# Side-chain chemistry at a nanobody interface with a Rhodococcus flavin reductase

A binder at this site had to cover exposed leucines and valines on the target's strands and loops while accommodating the polar and charged groups around them. Burying nonpolar surface is generally favorable, but only if the shapes match and displaced water is not missed. The target was a flavin reductase family protein from Rhodococcus, possibly a single domain of it, and the binder was a 112-residue nanobody. All structures and outcomes below were computed, and none was checked by experiment.

Target sequence: MAAWATGCAVITAEHAGEKVAMVCNSFNAVSLDPLLVSWCAARTSSSIEAWSEVTSWAVHILAEDQQALVEKFSRKGADKFADIDTFTGTNGAPLLDGCSVVLECDTWRRYDGGDHIILVGEVNTLTVNSRKSLVQADGQFLSR

Starting nanobody: EVQLVESGGGLVQAGGSLRLSCVASGIPVSQMYLAWYRQPPGNERDWVATILAKHIVYADSVKGRFTVSRDNAKNTLYLQMNSLEPEDTATYYCWDRFRDIWGQGTLVTVSS

A model of the two together, with the target as the first chain:
Amino acid sequence: MAAWATGCAVITAEHAGEKVAMVCNSFNAVSLDPLLVSWCAARTSSSIEAWSEVTSWAVHILAEDQQALVEKFSRKGADKFADIDTFTGTNGAPLLDGCSVVLECDTWRRYDGGDHIILVGEVNTLTVNSRKSLVQADGQFLSR
Amino acid sequence: EVQLVESGGGLVQAGGSLRLSCVASGIPVSQMYLAWYRQPPGNERDWVATILAKHIVYADSVKGRFTVSRDNAKNTLYLQMNSLEPEDTATYYCWDRFRDIWGQGTLVTVSS
């Protein structure tokens, strides 16, 4: 099974009229036919209700110059999307501009992962930009 | 060992066509996240097209002129380039994003 080398992914969705986001380091490929990806949402997330219910969401592999978004979306509380322009994806998820790769996903399944919910999604839209990806290795940010 | 080897480059006049091949070895091309990149002389590599599973996406500068296809039996990724312009002159590379493996490149020169 192919492994996806990622360091820094940001997951976005819209729930109950509000935009939600989560930084994850658990993003992985699950299947190539159908194209399925997975990530884990911590049950301590302030947006766990959204992650428990959303049917559409987007995965953003950040570009090399987007390190600041990791900090912004890692903070708890207040509007994470303040001063961030978004646009609406084909599946309704809010999209971030300028990322290396964007995967728009529909929820395939959720699984109990203990202190996390495992979300699996089917990729319906792939967007690629001519940008090097932000990768985190050994506690340092790199580009790829 | 996984390897990618490009071929099919050459000199062509503007308006002409070429088909590039990227032959994979070591693992089936159907299990790869493959992209075409190109590097114009004196410039950085630019993304051209990507194929992942059934998804194929193109850079705006090549949409409608270039077509990606995959032949699993020959373990080969193709880039069909039509209506070539001098701006398409570059060394073309295939890349497997999952394994971060590049081919050696094949030079395409488009003359006016």

Residues were numbered sequentially along each chain, without an antibody numbering scheme. Every edit was made in the nanobody, and each mutant was compared with the reference, the best design up to that point.

## The loops facing the target's Trp4, Leu32 and Leu35

The first mutant combined Leu52Arg and Ala53Gly in CDR2 with Phe98Asp in CDR3, and it ranked far lower than the starting design. Leu52 had rested against the target's Trp4 and Leu35, Ala53 against Leu32 and Leu35, and Phe98 against Ala2, Trp4 and Leu32. The mutant could not be placed reliably on the target. Charged groups and a glycine probably covered this nonpolar surface poorly, although the separate effects were unknown.

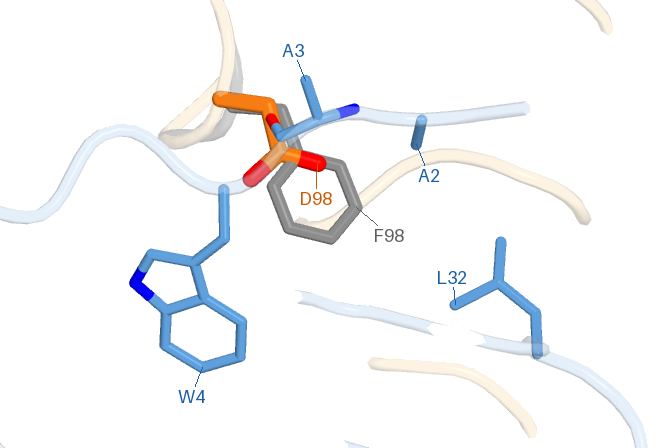
Phe98Asp laid onto the earlier pose near the target's Ala2, Trp4 and Leu32, with the old side chain gray, the new one orange and target residues blue. In every panel, a dashed line is a polar contact in that particular model; a bond that most other predictions lack is treated as absent in the text.

Leu52Phe alone was predicted to be very harmful. It offered the target's Trp4 and Leu35 a flat ring in place of a branched chain, and no dependable pose emerged. Nonpolar character by itself was apparently not enough.

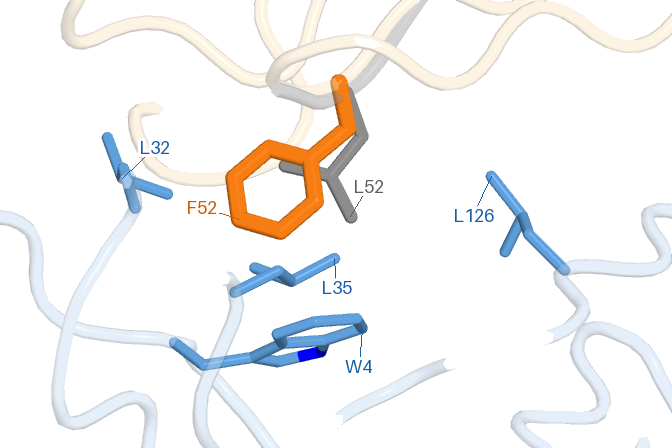
Leu52Phe laid onto the earlier pose, with the target's Trp4, Leu32, Leu35 and Leu126.

With Leu52Tyr, the modelled interaction also became much weaker. This ring carried a hydroxyl into the space beside the target's Trp4 and Leu35, and the placement was again uncertain. The contacts did not reveal why either ring fared so poorly.

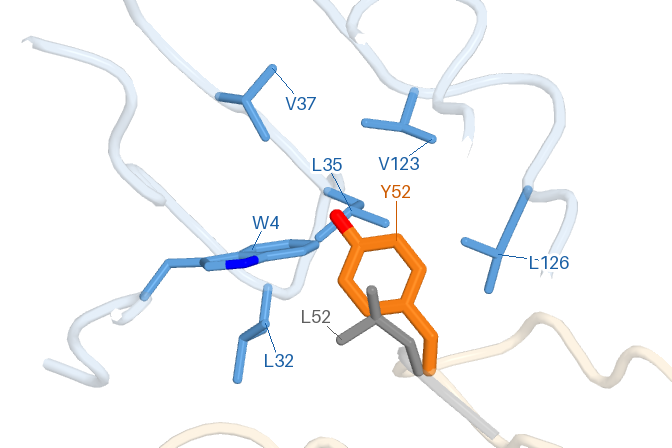
Leu52Tyr laid onto the earlier pose, among the target's Trp4, Leu35, Val37 and Leu126.

Ser30Val in CDR1, together with Phe98Tyr, was computed to be strongly unfavorable and gave no trustworthy complex. Ser30 had only grazed the target's Leu32, whereas Phe98 lay against Ala2, Trp4 and Leu32. A hydroxyl in that nonpolar setting was a plausible cause, but the valine could not be excluded.

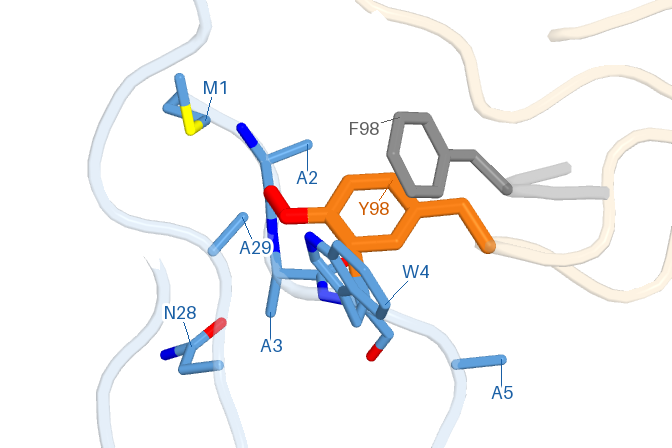
Phe98Tyr with the target's N-terminal residues, including Ala2 and Trp4, and with Asn28 and Ala29.

## CDR1 and the adjoining CDR2 loop

Tyr33Phe, in CDR1, was predicted to be helpful, and this mutant became the reference. Both rings touched the target's Trp4, while elsewhere the binder's Phe98 lost contact with Ala2. The contacts therefore did not explain the gain. One possibility was that the tyrosine hydroxyl had been shielded from water without a hydrogen-bonding partner to compensate.

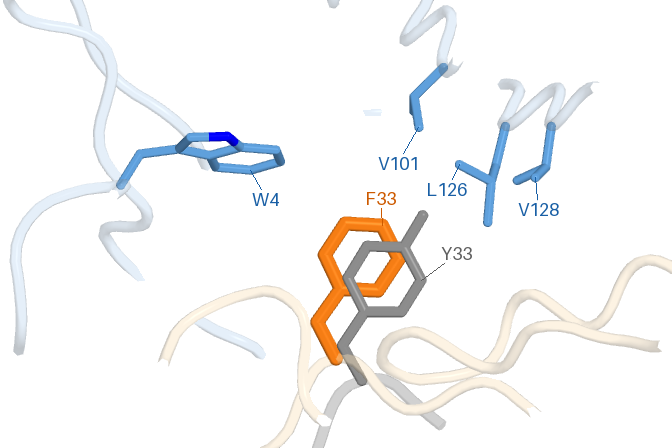
Tyr33Phe beside the target's Trp4, Val101, Leu126 and Val128.

A mutant adding Ser30Arg, Leu52Trp and His55Phe ranked higher again, and all three edits were carried forward. Arg30, like the serine, scarcely reached the target's Leu32. Leu52 had by then touched only Leu35, whereas Trp52 extended to Val37 and Leu103 as well. Phe55 gave up the histidine's hydrogen bond to the backbone of the target's Val123, but kept contact with Asn124 and Leu126 and lay against Leu35 and Val123.

Broader nonpolar coverage probably outweighed the lost bond. Why tryptophan was accommodated at 52 when smaller rings had not been was unclear; its shape or the changes at 33 and 55 may have mattered.

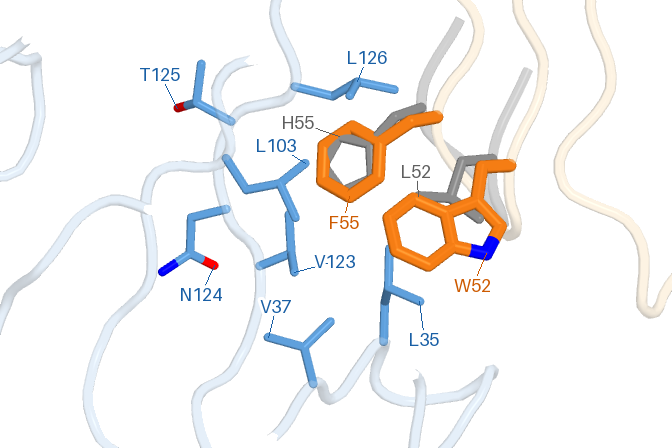
His55Phe and Leu52Trp with the target's Leu35, Val37, Leu103 and Val123 to Leu126.

Arg30Gly was predicted to be harmless but brought no advantage, so the reference kept its arginine. Either residue merely brushed the target's Leu32, and a new contact between the binder's Arg97 and the target's Val101 made no evident difference. This suggested that the preceding gain had come from CDR2.

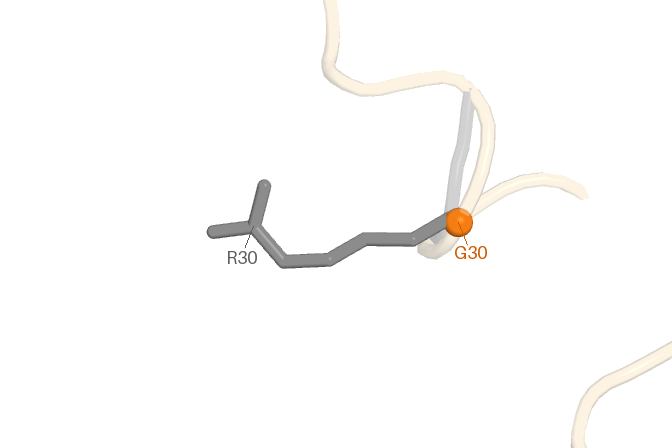
Arg30Gly, with no target residue close enough to be drawn.

The combination of Gln31Trp, Ala53Phe and Phe55Leu ranked far lower, and the nanobody adopted a different pose. Gln31 had touched the target's Leu32, but Trp31 met Trp4, Ile61, Val101 and Val128 and formed a hydrogen bond with Ser133. Position 53 moved from Leu32 and Leu35 to Trp4, Phe27 and Ala29. Position 55 left Leu35 and the Val123 strand for the stretch from Ala29 to Leu32. The added bulk may have been incompatible with the former arrangement, and the new contacts did not make up for its loss.

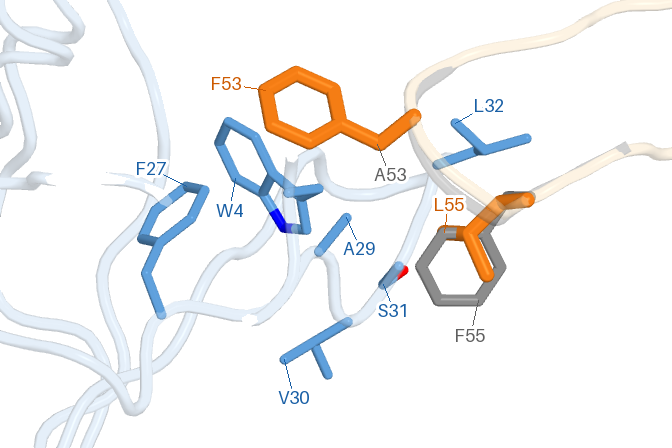
Phe55Leu and Ala53Phe, with the old binder laid onto the new pose, near the target's Trp4, Phe27 and Ala29 to Leu32.

## CDR2 along the strand from Val123 to Val128

Phe55Pro made the modelled interaction much weaker and left the pose unresolved. Phe55 had covered the target's Leu35, Val123, Asn124 and Leu126. Proline has far less reach and restricts the backbone, so it may have both uncovered this surface and distorted the loop.

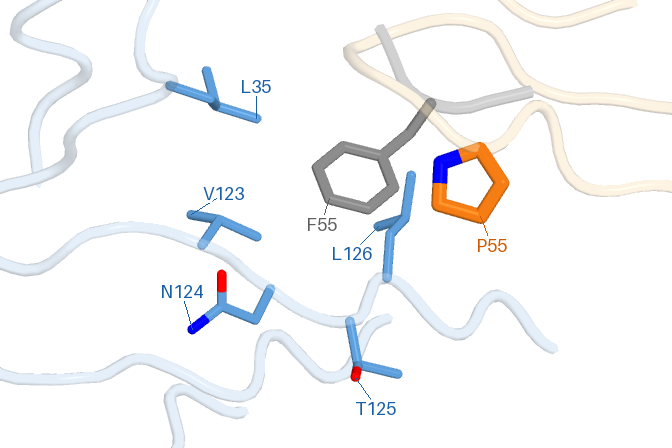
Phe55Pro laid onto the earlier pose, beside the target's Leu35 and Val123 to Leu126.

Val57Trp, also in CDR2, was computed to be highly unfavorable. The compact valine had sat against the target's Val128, and with an indole there no reliable complex was found. The position probably lacked room for so large a group.

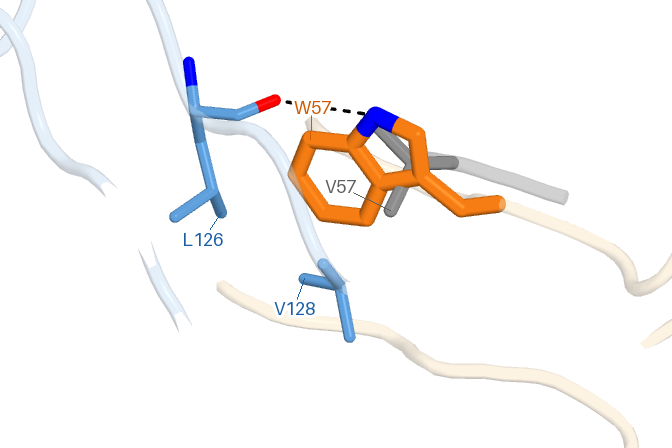
Val57Trp next to the target's Leu126 and Val128.

Pairing Trp52Arg with Val57Ile was predicted to be very harmful, with no credible placement. Arginine put a charge where tryptophan had covered the target's Leu35, Val37 and Leu103, making it the likelier cause. Isoleucine added just one carbon beside Val128, but was never examined alone.

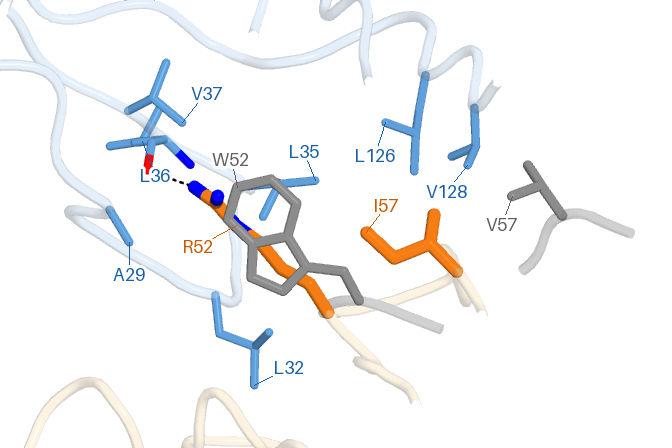
Trp52Arg and Val57Ile with the target's Leu32, Leu35, Val37, Leu126 and Val128.

## CDR3 and the surrounding loops

The mutant carrying Ala53Lys and Asp100Gly ranked far below the reference and had no well-defined pose. Lysine brought a long, charged chain to the spot where alanine had fitted against the target's Leu32 and Leu35. Glycine removed the CDR3 side chain that had touched the target's Arg144 and formed a salt bridge with it. Either change could have been responsible.

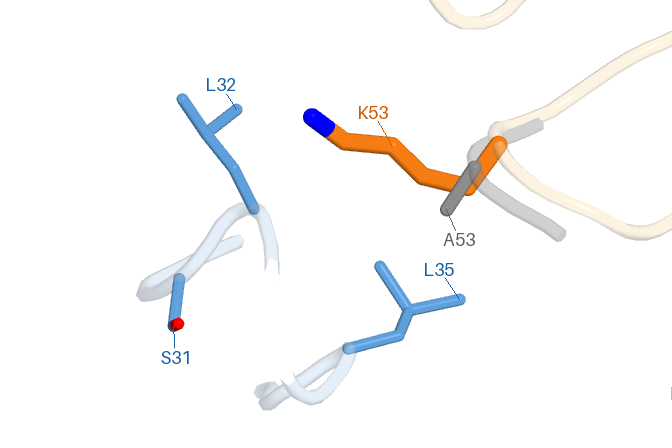
Ala53Lys near the target's Ser31, Leu32 and Leu35.

Arg97Tyr with Asp100Leu, both in CDR3, strengthened the modelled interaction and produced a new reference. Arg97 had made a hydrogen bond to the target's Ser133 and a backbone hydrogen bond to Arg144, but had also held its positive charge near that arginine. Tyr97 instead lay against Ile61 and Val101. Leu100 surrendered the salt bridge, settled against Ala5, Thr6, Gly7 and Val135, and made a backbone hydrogen bond to Arg144.

Elsewhere, the binder's Phe33 gained contact with the target's Val101 and Leu126, and its Tyr37 formed a hydrogen bond to the Arg131 backbone, while its Phe98 left Trp4. Relief of repulsion and added nonpolar burial could both have contributed, so neither edit could be credited alone. The salt bridge was evidently dispensable in this combination.

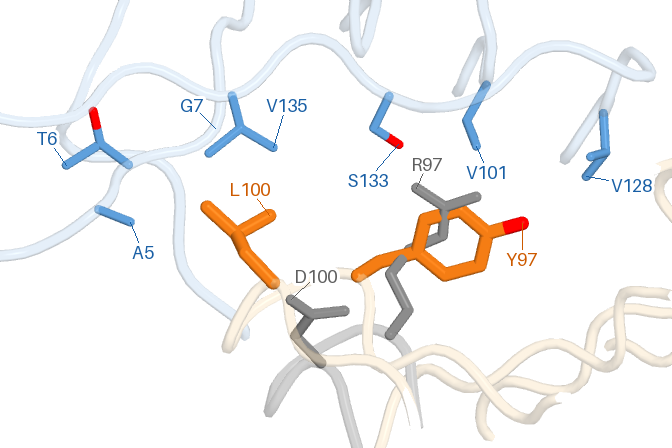
Arg97Tyr and Asp100Leu with the target's Ala5 to Gly7, Val101, Ser133 and Val135.

Together, Arg30Leu, Phe55Asp and Ile101Phe were computed to be strongly unfavorable. Leu30 made fuller contact with the target's Leu32, and the binder's position 101 remained marginal to Arg144. Asp55, however, retained only glancing contact with Leu35 and Leu126. The binder's Phe33 and Trp52 also lost Leu126, its Ala53 lost Leu35, and its Glu44 approached the target's like-charged Glu64. A short carboxylate on the nonpolar patch seemed the most likely source of this loosening.

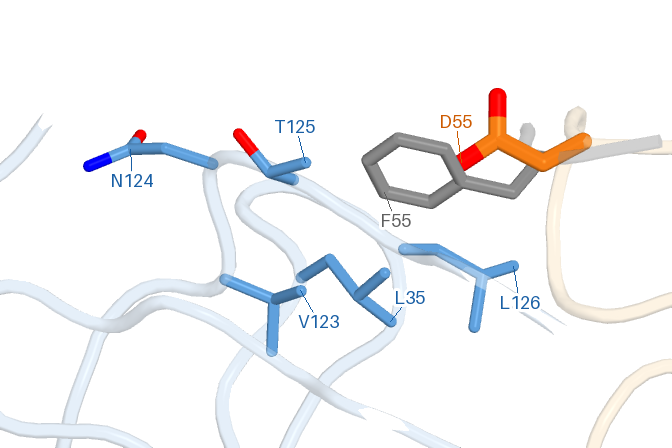
Phe55Asp facing the target's Leu35 and Val123 to Leu126.

Under Gln31Met, Phe33Asn and Leu100Asn, the modelled interaction weakened greatly and the pose became uncertain. Gln31 had been peripheral, just reaching the target's Leu32. By contrast, Phe33 had covered Val101 and Leu126, and Leu100 had lain against Ala5 to Gly7 and Val135. Polar amides were probably poor substitutes in these places, though the edits were not separated.

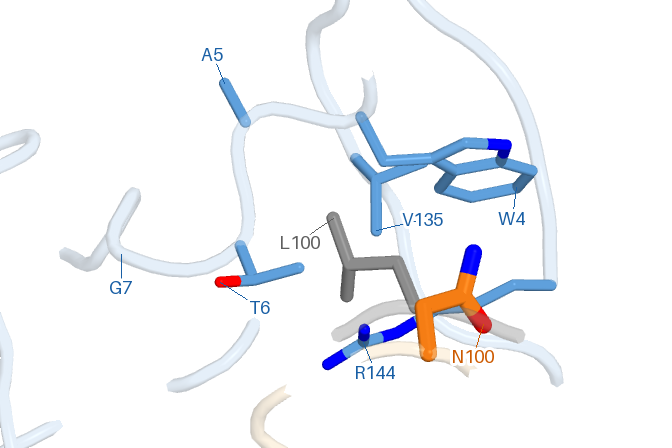
Leu100Asn with the target's Trp4 to Gly7, Val135 and Arg144.

## The interface as a whole

The best design carried Ser30Arg, Tyr33Phe, Leu52Trp, His55Phe, Arg97Tyr and Asp100Leu. It ranked far higher than the start, and its interface was predicted with confidence.

Final nanobody: EVQLVESGGGLVQAGGSLRLSCVASGIPVRQMFLAWYRQPPGNERDWVATIWAKFIVYADSVKGRFTVSRDNAKNTLYLQMNSLEPEDTATYYCWDYFRLIWGQGTLVTVSS

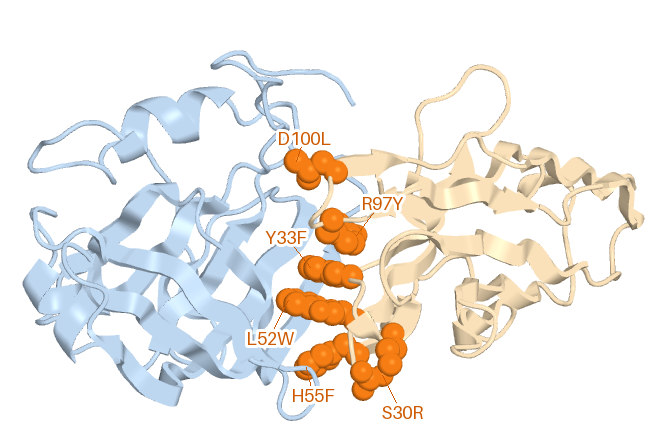
The final complex, with the target pale blue, the binder pale orange and side chains that differ from the start as orange spheres.

The predictions favored well-fitted nonpolar side chains across this site. In CDR2, Trp52 and Phe55 together covered the target's Leu35, Val37, Leu103, Val123 and Leu126, flanked by the small Ala53 and Val57. Phenylalanine was preferred to tyrosine at binder position 33, which finally faced Val101 and Leu126. In CDR3, Tyr97 over Ile61 and Val101, with Leu100 against Ala5 to Gly7 and Val135, was preferred to the original charged pair, and Phe98 ended against Phe27, Asn28 and Ala29. Framework residues completed the interface, with the binder's Tyr37 and Trp47 hydrogen bonding to the target's Arg131 and Ser130. Binder position 30 accepted arginine or glycine about equally.

The clearest edits to avoid, each computed to be unfavorable alone, were proline at 55, tryptophan at 57 and, in the starting background, phenylalanine or tyrosine at 52. With less certainty, because they came in combinations, the predictions also disfavored charge at 52, 53, 55 or 98, bulk at 53, and small polar residues or glycine in place of the side chains at 33 and 100.